The binder covers a surface made of two exposed strand edges, a tyrosine-bearing loop and part of a neighbouring helix. This surface belongs to a HicB-like antitoxin domain-containing protein from Companilactobacillus, and the binder is a miniprotein of 87 residues.

Target sequence: MKAVYPIIMRNCKRNYYPYFIDIPDFDISLHAEDPYSGMQAARHRIVDEIDMLAENGKNIPRSNYIIPTSYQADIITLVDVDTNEFYNEKFEHENERHLSYN

Starting binder sequence: MSVVEKELKEYLEDAKDKISKKTREEMLKKAIEILKKFPDYASLKNPKGLIISLARRTEGGLTTFRLIIKFPDGRQITITVTPPKGQ

The predicted pose of the binder on its target:
């Protein structure tokens, strides 16, 4: 599956992870060291969320090409994702260890 | 206080407009309890490669929060909290 989504980055001035990133179509936020690593982390996180939504029979947000203009942010951009692109990386991460708690 | 606990506190403060103080405190408490069971996670000295994310999903008037802490070695902790309505 190929899709495009906007992400919104603001600099929160933290020592190690100054960037706080919103992914509004999924209502996900994450932190990042810099804008490049933030875009990569956002792409991976979106793919993981799409896979989880699909596995649970939930609706997957359609692509959104609209750059929001009302946010107070340092960077607003689009990221492209392809759920097939990360298959080998996902397999390597799945071979490591996952812990889930409620 | 471990490095992971410190970074999680900072992250949750930056996310305060998305998640109530009570729910942030519950997430932090649960994360600390898990870290006590896994000392190699708790012994991380350098936060580099640590990724913390939060997903919020509302269905039927209930909001579920999913916190993911991904460690540099690729392992991760997932914490799910569904506060009572009205929180």
């Amino acid at each position: 599956m190929k899709a495009v989504y906007p992400i919104i980055m603001r600099n929160c001035k933290r020592n190690y992870y100054p960037y706080f990133i919103d992914i509004p179509d999924f209502d996900i936020s994450l932190h990042a060291e810099d804008p490049y690593s933030g875009m990569q982390a956002a792409r991976h996180r979106i793919v993981d969320e799409i896979d989880m939504l699909a596995e649970n029979g939930k609706n997957i947000p359609r692509s959104n090409y609209i750059i929001p203009t009302s946010y107070q942010a340092d960077i607003i951009t689009l990221v492209d994702v392809d759920t097939n692109e990360f298959y080998n990386e996902k397999f390597e991460h799945e071979n490591e260890r996952h812990l889930s708690y409620n | 206080m471990s490095v992971v606990e410190k970074e999680l506190k900072e992250y949750l403060e930056d996310a305060k407009d998305k998640i109530s103080k009570k729910t942030r405190e519950e997430m932090l408490k649960k994360a600390i309890e898990i870290l006590k069971k896994f000392p190699d996670y708790a012994s991380l000295k350098n936060p580099k490669g640590l990724i913390i994310s939060l997903a919020r999903r509302t269905e039927g008037g209930l909001t579920t929060f999913r916190l993911i802490i991904k460690f540099p070695d690729g392992r991760q902790i997932t914490i799910t909290v569904t506060p009572p309505k009205g929180q």

The binder's first strand pairs with the target strand running from Asp27 to His31, while its first helix lies across the target's Phe20 and Arg14. Its third strand pairs with the target's C-terminal segment, around Leu99 and Tyr101. All complexes here are computer models, so the binding outcomes are predictions rather than measurements. Each step changes the running best, initially the starting binder.

## Step 1: Positions 11 and 66

Binding after Tyr11→His + Arg66→Gln is predicted to be much weaker. In the binder's first helix, Tyr11 rests against the target's Phe20, Ser29, Leu30 and His31 and hydrogen-bonds to Ser29. The smaller, more polar histidine reaches only His31. On the second strand, glutamine removes a like-charge approach to the target's Arg45 but also the salt bridge to its Glu49. Either lost interaction could matter, and neither change is kept.

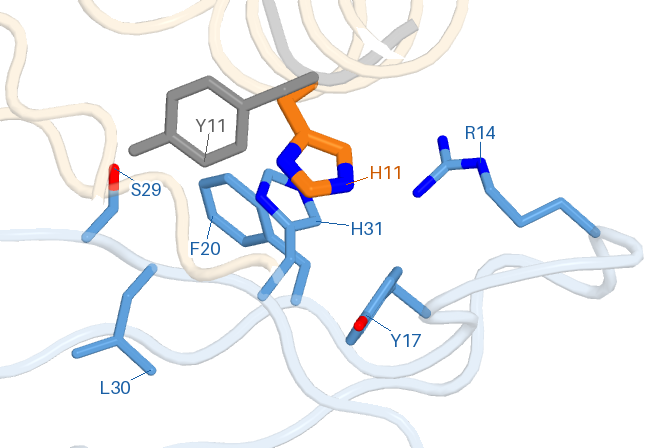
Tyr11→His, with the old side chain in gray, the new one in orange and target residues, including Phe20, Ser29, Leu30 and His31, in blue. The close-ups each come from a single predicted structure, whose polar contacts are dashed; the text goes by what most predictions agree on, which may be fewer bonds.

## Step 2: Position 43

The binder bearing Ser43→Glu is predicted to stick to the target far worse than the running best. Ser43, in the third helix, has no lasting contact with the target, yet with glutamate there the model cannot place the binder reliably. The contacts offer no explanation, and serine stays.

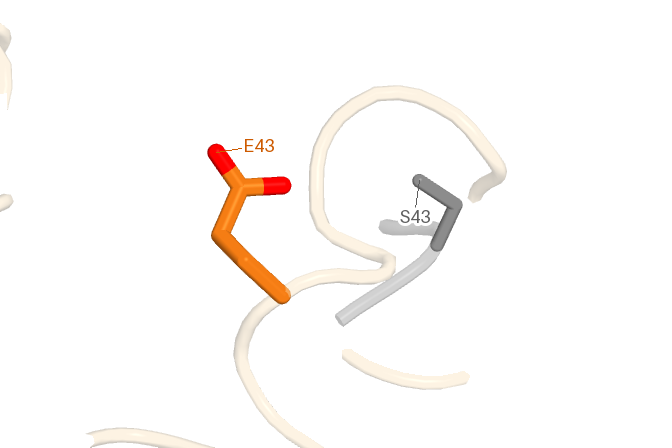
Ser43→Glu laid onto the earlier design's pose, with no target residue near enough to be drawn.

## Step 3: Positions 51 and 75

Ile51→Val + Arg75→Met is expected to leave binding about as it is. On the first strand, Ile51 grazes the target's His31 and Ala41, while valine grazes only His31. On the third strand, methionine replaces a positive charge near the target's Arg97 with packing against its Leu99. The effects may be small or may cancel, and the running best is unchanged.

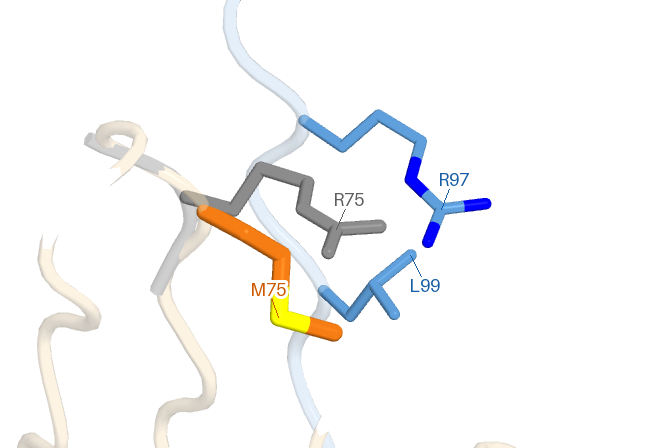
Arg75→Met beside the target's Arg97 and Leu99.

## Step 4: Position 18

Per the model, Lys18→Met probably boosts affinity for the target. Lys18, in the first helix, lies against the target's Phe20 and Ser29 and forms a salt bridge with Asp22. Methionine gives these up and settles against Asp27 and Ile28. A flexible nonpolar chain plausibly gains more from this packing than lysine does from an ion pair that competes with water. Met18 is carried forward.

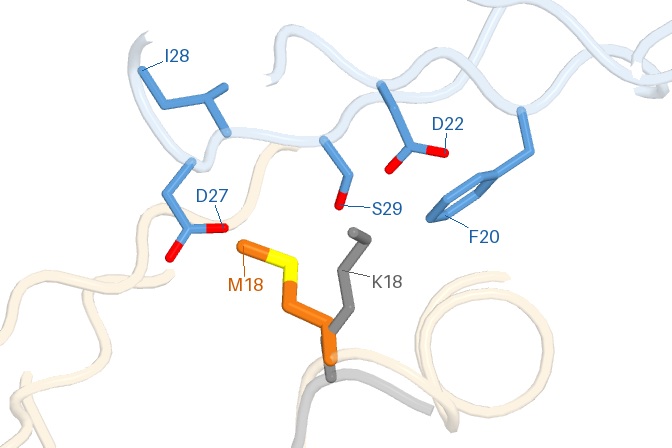
Lys18→Met among the target's Phe20, Asp22, Asp27, Ile28 and Ser29.

## Step 5: Positions 53 and 55

With Ser53→Asp + Ala55→Ser in place, the binder is predicted to bind the target much less readily. Both positions lie on the first strand. Aspartate turns serine's hydrogen bond to the target's Arg45 into a salt bridge and still touches Leu30, while Ser55 meets the target's Ile28 as alanine does. Stripping water from a charge and a hydroxyl beside these nonpolar side chains may cost more than the bridge repays. Both changes are dropped.

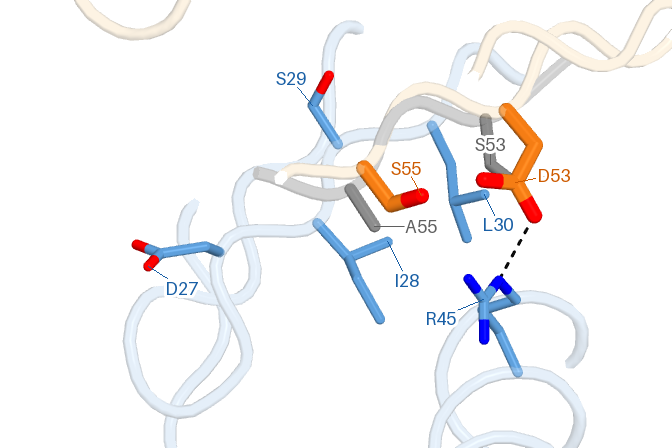
Ser53→Asp + Ala55→Ser facing the target's Ile28, Leu30 and Arg45.

## Step 6: Positions 47 and 50

The predicted affinity conferred by Pro47→Asn + Leu50→Ser trails that of the running best by a wide margin. In the loop before the binder's first strand, Pro47 and Leu50 lean on the target's Tyr16 and Tyr17 respectively. Asn47 loses that packing and its backbone hydrogen bond to Tyr17. Ser50 keeps its own bond to Tyr17 but loses its packing and a backbone bond to the target's His31. Small polar residues probably cover the rings poorly, and the original loop stays.

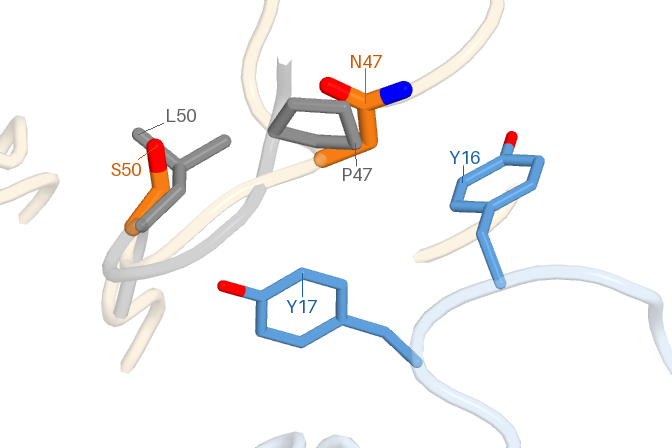
Pro47→Asn + Leu50→Ser next to the target's Tyr16 and Tyr17.

## Step 7: Positions 56 and 76

Binding after Arg56→Lys + Gln76→Met is computed to be far weaker. On the first strand, Arg56 lies against the target's Asp27 and forms a salt bridge with it, whereas lysine retains only the backbone pairing. On the third strand, Met76 keeps contact with the target's His98 and adds His93 and a backbone bond to Arg97. The lost bridge is the likelier cause, though the two changes are not separated. Neither is adopted.

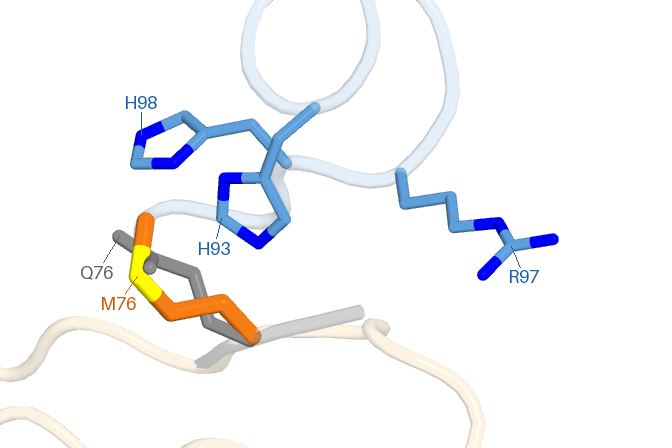
Gln76→Met near the target's His93, Arg97 and His98.

## Step 8: Positions 13 and 78

In the model, the binder bearing Glu13→Leu + Thr78→Val sticks to the target worse than the running best. Position 13, in the first helix, only brushes the target's Arg14 with either residue. Thr78, on the third strand, pairs with the backbone of the target's Leu99 and Tyr101 and touches Ser100. Valine has a similar shape without the hydroxyl, and keeps only the Tyr101 pairing. Looser strand pairing may explain the decline, and both changes are set aside.

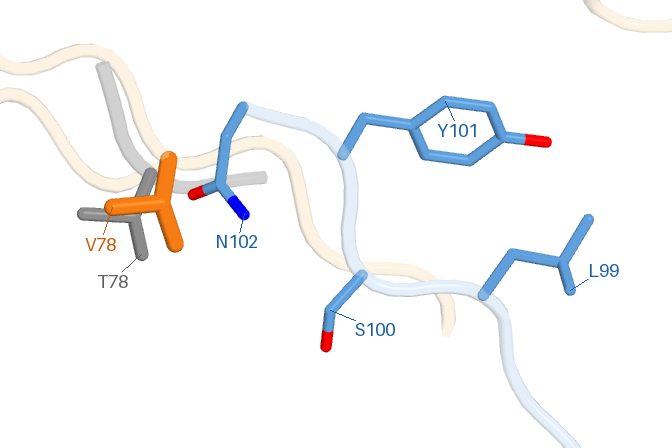
Thr78→Val alongside the target's Leu99, Ser100 and Tyr101.

## Step 9: Positions 15 and 49

Ala15→Arg + Gly49→Asn is expected to weaken binding greatly. Ala15 fits against the target's Phe20. Arginine hydrogen-bonds to the target's Ser29 instead, and the binder's nearby Tyr11 loses its packing on both residues, which suggests crowding. In the loop, Asn49 lacks the backbone bond that glycine makes to the target's Tyr17. Both small residues are retained.

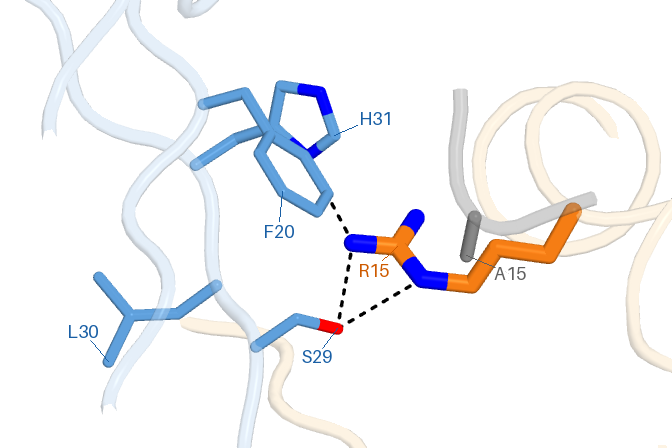
Ala15→Arg near the target's Phe20, Ser29, Leu30 and His31.

## Step 10: Positions 11 and 38

Per the model, Tyr11→Phe + Phe38→Tyr probably lowers affinity sharply. The pair removes the hydroxyl from a ring that hydrogen-bonds to the target's Ser29 and adds one to a loop residue resting on the target's Leu99 and Tyr101. No dependable complex emerges, so there are no new contacts to read, and this step alone cannot assign the loss to either change. The running best stands.

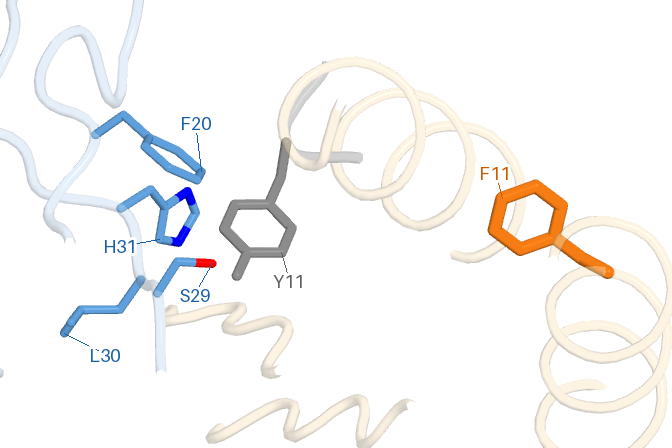
Tyr11→Phe laid onto the earlier design's pose, with the target's Phe20, Ser29, Leu30 and His31.

## Step 11: Position 80

Once it carries Thr80→Trp, the binder is predicted to bind the target less readily. Thr80, on the third strand, pairs with the backbone of the target's Tyr101. Tryptophan preserves this, packs against Tyr101 and hydrogen-bonds to the target's Ser100. These added contacts do not account for the decline, although threonine's strong preference for strands may be relevant. Thr80 remains.

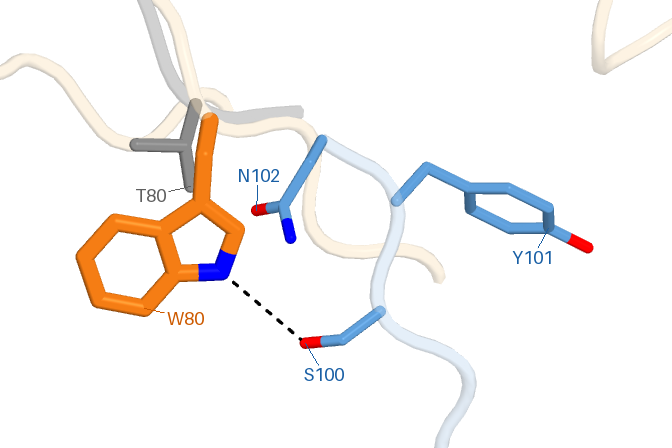
Thr80→Trp beside the target's Ser100, Tyr101 and Asn102.

## Step 12: Position 53

The modelled affinity conferred by Ser53→Met falls far below that of the running best. Serine sits against the target's Leu30 and hydrogen-bonds to its Arg45, while the methionine variant finds no convincing binding position. Taken with the aspartate variant of step 5, this suggests a confined site suited to a small, neutral, polar side chain. Serine is kept.

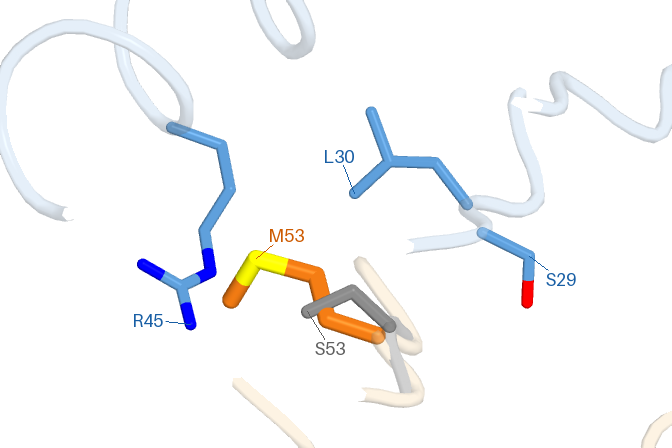
Ser53→Met laid near the target's Ser29, Leu30 and Arg45.

## Step 13: Position 50

Binding after Leu50→Phe is predicted to be much weaker. Phenylalanine keeps the loop's backbone bond to the target's Tyr17 but loses leucine's packing on that ring and the backbone bond to the target's His31. Serine loses the same contacts in step 6, so leucine's shape appears to matter as well as its nonpolar character. Leu50 stays.

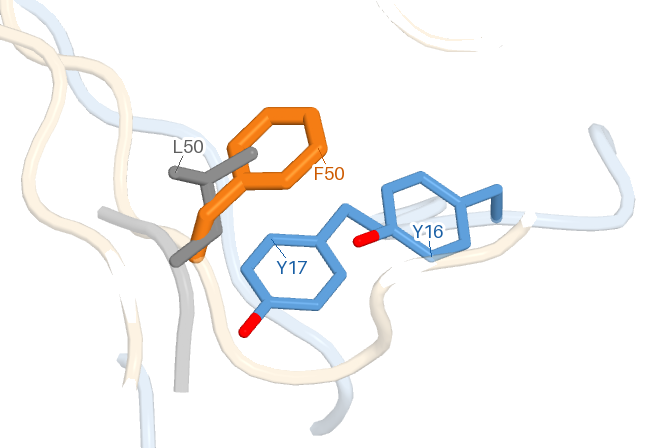
Leu50→Phe next to the target's Tyr16 and Tyr17.

## Step 14: Position 54

The binder bearing Leu54→Lys is expected to stick to the target far worse than the running best. Leu54, on the first strand, meets the target only through backbone pairing with Ser29, yet the lysine variant yields no trustworthy complex. Leucine may help support the binder's own fold, a role that a charged side chain would fill poorly. The change is discarded.

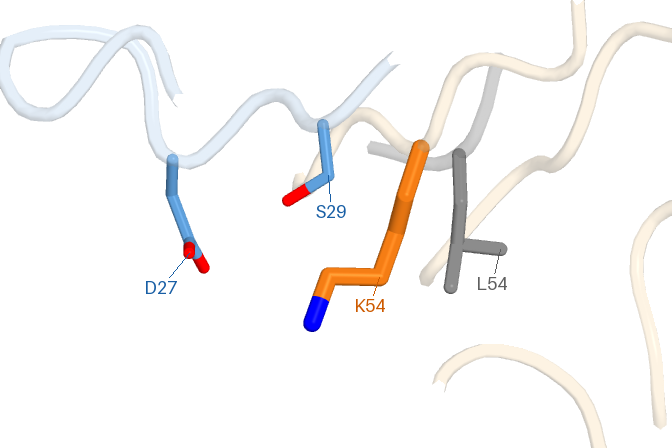
Leu54→Lys near the target's Asp27 and Ser29.

## Step 15: Positions 54 and 59

Leu54→Ile + Glu59→Ala is expected to weaken binding considerably. Isoleucine maintains the pairing with the target's Ser29, but alanine, further along the strand, loses the salt bridge to the target's Lys58. The binder's Met18 and Leu50 also lose their packing on the target's Ile28 and Tyr17. The missing bridge, a shift caused by isoleucine's branching, or both could be responsible. Neither change is retained.

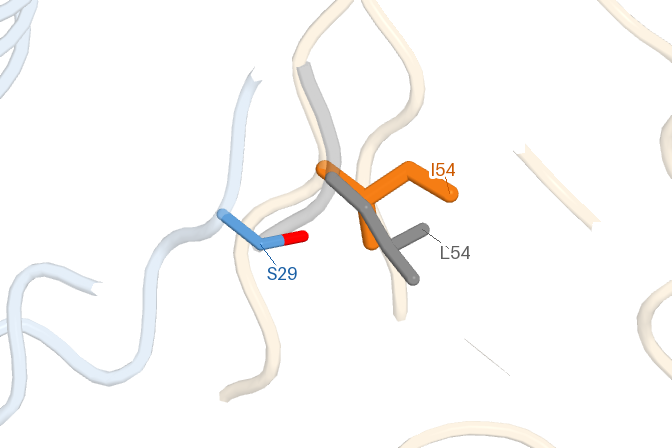
Leu54→Ile opposite the target's Ser29.

## Step 16: Positions 11 and 75

Per the model, Tyr11→Phe + Arg75→Lys probably raises affinity for the target. Phe11 gives up the hydrogen bonds to the target's Ser29 but still packs on Phe20, Ser29, Leu30 and His31. Lys75 no longer sets a like charge beside the target's Arg97 and lightly touches His93 and Glu96. The gain cannot be credited to either change alone, but the hydroxyl at position 11 appears dispensable, which casts suspicion on Phe38→Tyr in step 10. Both changes join the running best.

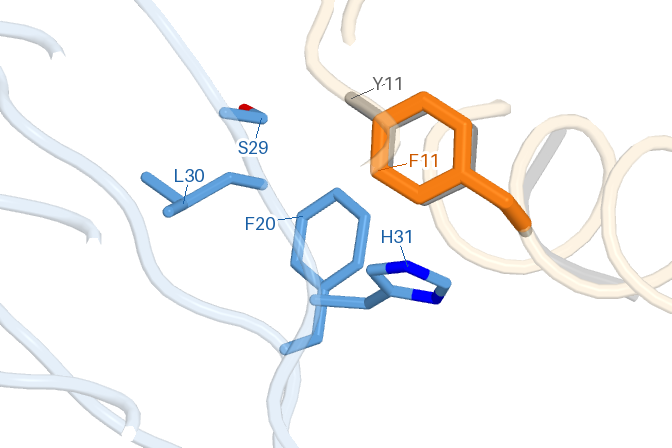
Tyr11→Phe against the target's Phe20, Ser29, Leu30 and His31.

## Step 17: Positions 51 and 83

With Ile51→Leu + Pro83→Val, the binder is predicted to bind the target more readily. Where Ile51 only skims the target's His31, leucine packs against its Ala41, perhaps because branching farther from the backbone gives a better fit. Position 83 has no lasting target contact with either residue, although elsewhere on the third strand Gln76 gains a backbone bond to the target's Arg97 and Ile77 meets its Tyr101. Either change may contribute, and both are carried forward.

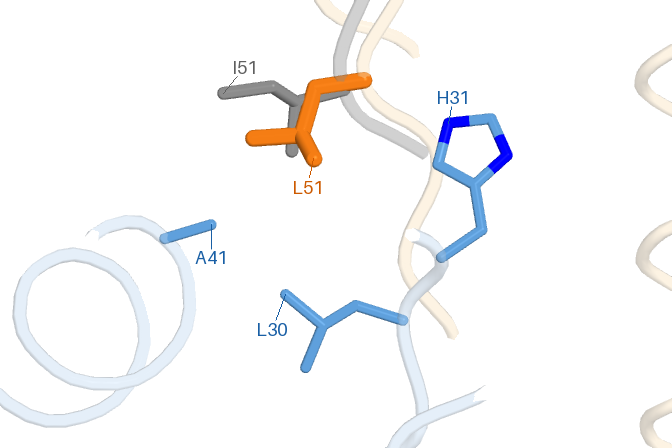
Ile51→Leu near the target's Leu30, His31 and Ala41.

## The resulting design

The best design overall carries Tyr11→Phe + Lys18→Met + Ile51→Leu + Arg75→Lys + Pro83→Val. It is predicted to bind far better than the starting binder, and its interface is modelled with confidence.

Final binder sequence: MSVVEKELKEFLEDAKDMISKKTREEMLKKAIEILKKFPDYASLKNPKGLLISLARRTEGGLTTFRLIIKFPDGKQITITVTVPKGQ

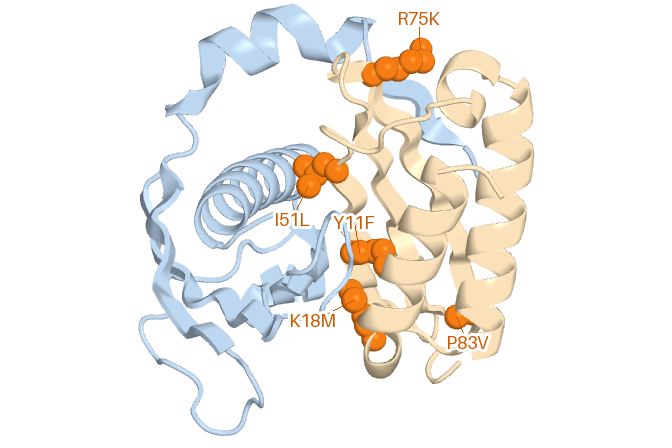
The whole final complex, with the target in pale blue, the binder in pale orange and the side chains that differ from the start as orange spheres.

## What this target favors

The predictions favor a binder that pairs with both target strands, using positions 52, 54 and 56 along Asp27 to His31 and positions 76, 78 and 80 along Arg97 to Tyr101. Leucine suits position 54, and threonine is preferred at 80 and probably 78.

Around these strands, the models favor closely fitted nonpolar side chains: a phenyl ring at 11 and alanine at 15 over the target's Phe20, methionine at 18 against its Ile28, and leucine at 51 against its Ala41. The best design also retains Phe38 on the target's Leu99 and Pro47, Gly49 and Leu50 along its Tyr16 and Tyr17. The binder's Ser53 supplies a small polar partner for the target's Arg45, and its Arg56, Glu59 and Arg66 complement the target's Asp27, Lys58 and Glu49. Of all these preferences, only those at 18, 50, 53, 54 and 80 rest on single changes, so the others are less certain.

The predictions disfavor extra bulk at 50, 53 and 80, lysine at 54 and glutamate at 43. Paired changes also counsel against crowding position 15, putting polar residues on the nonpolar patches and removing the salt bridges of Arg56, Glu59 or Arg66. On this surface, an added contact is no guarantee of stronger predicted binding.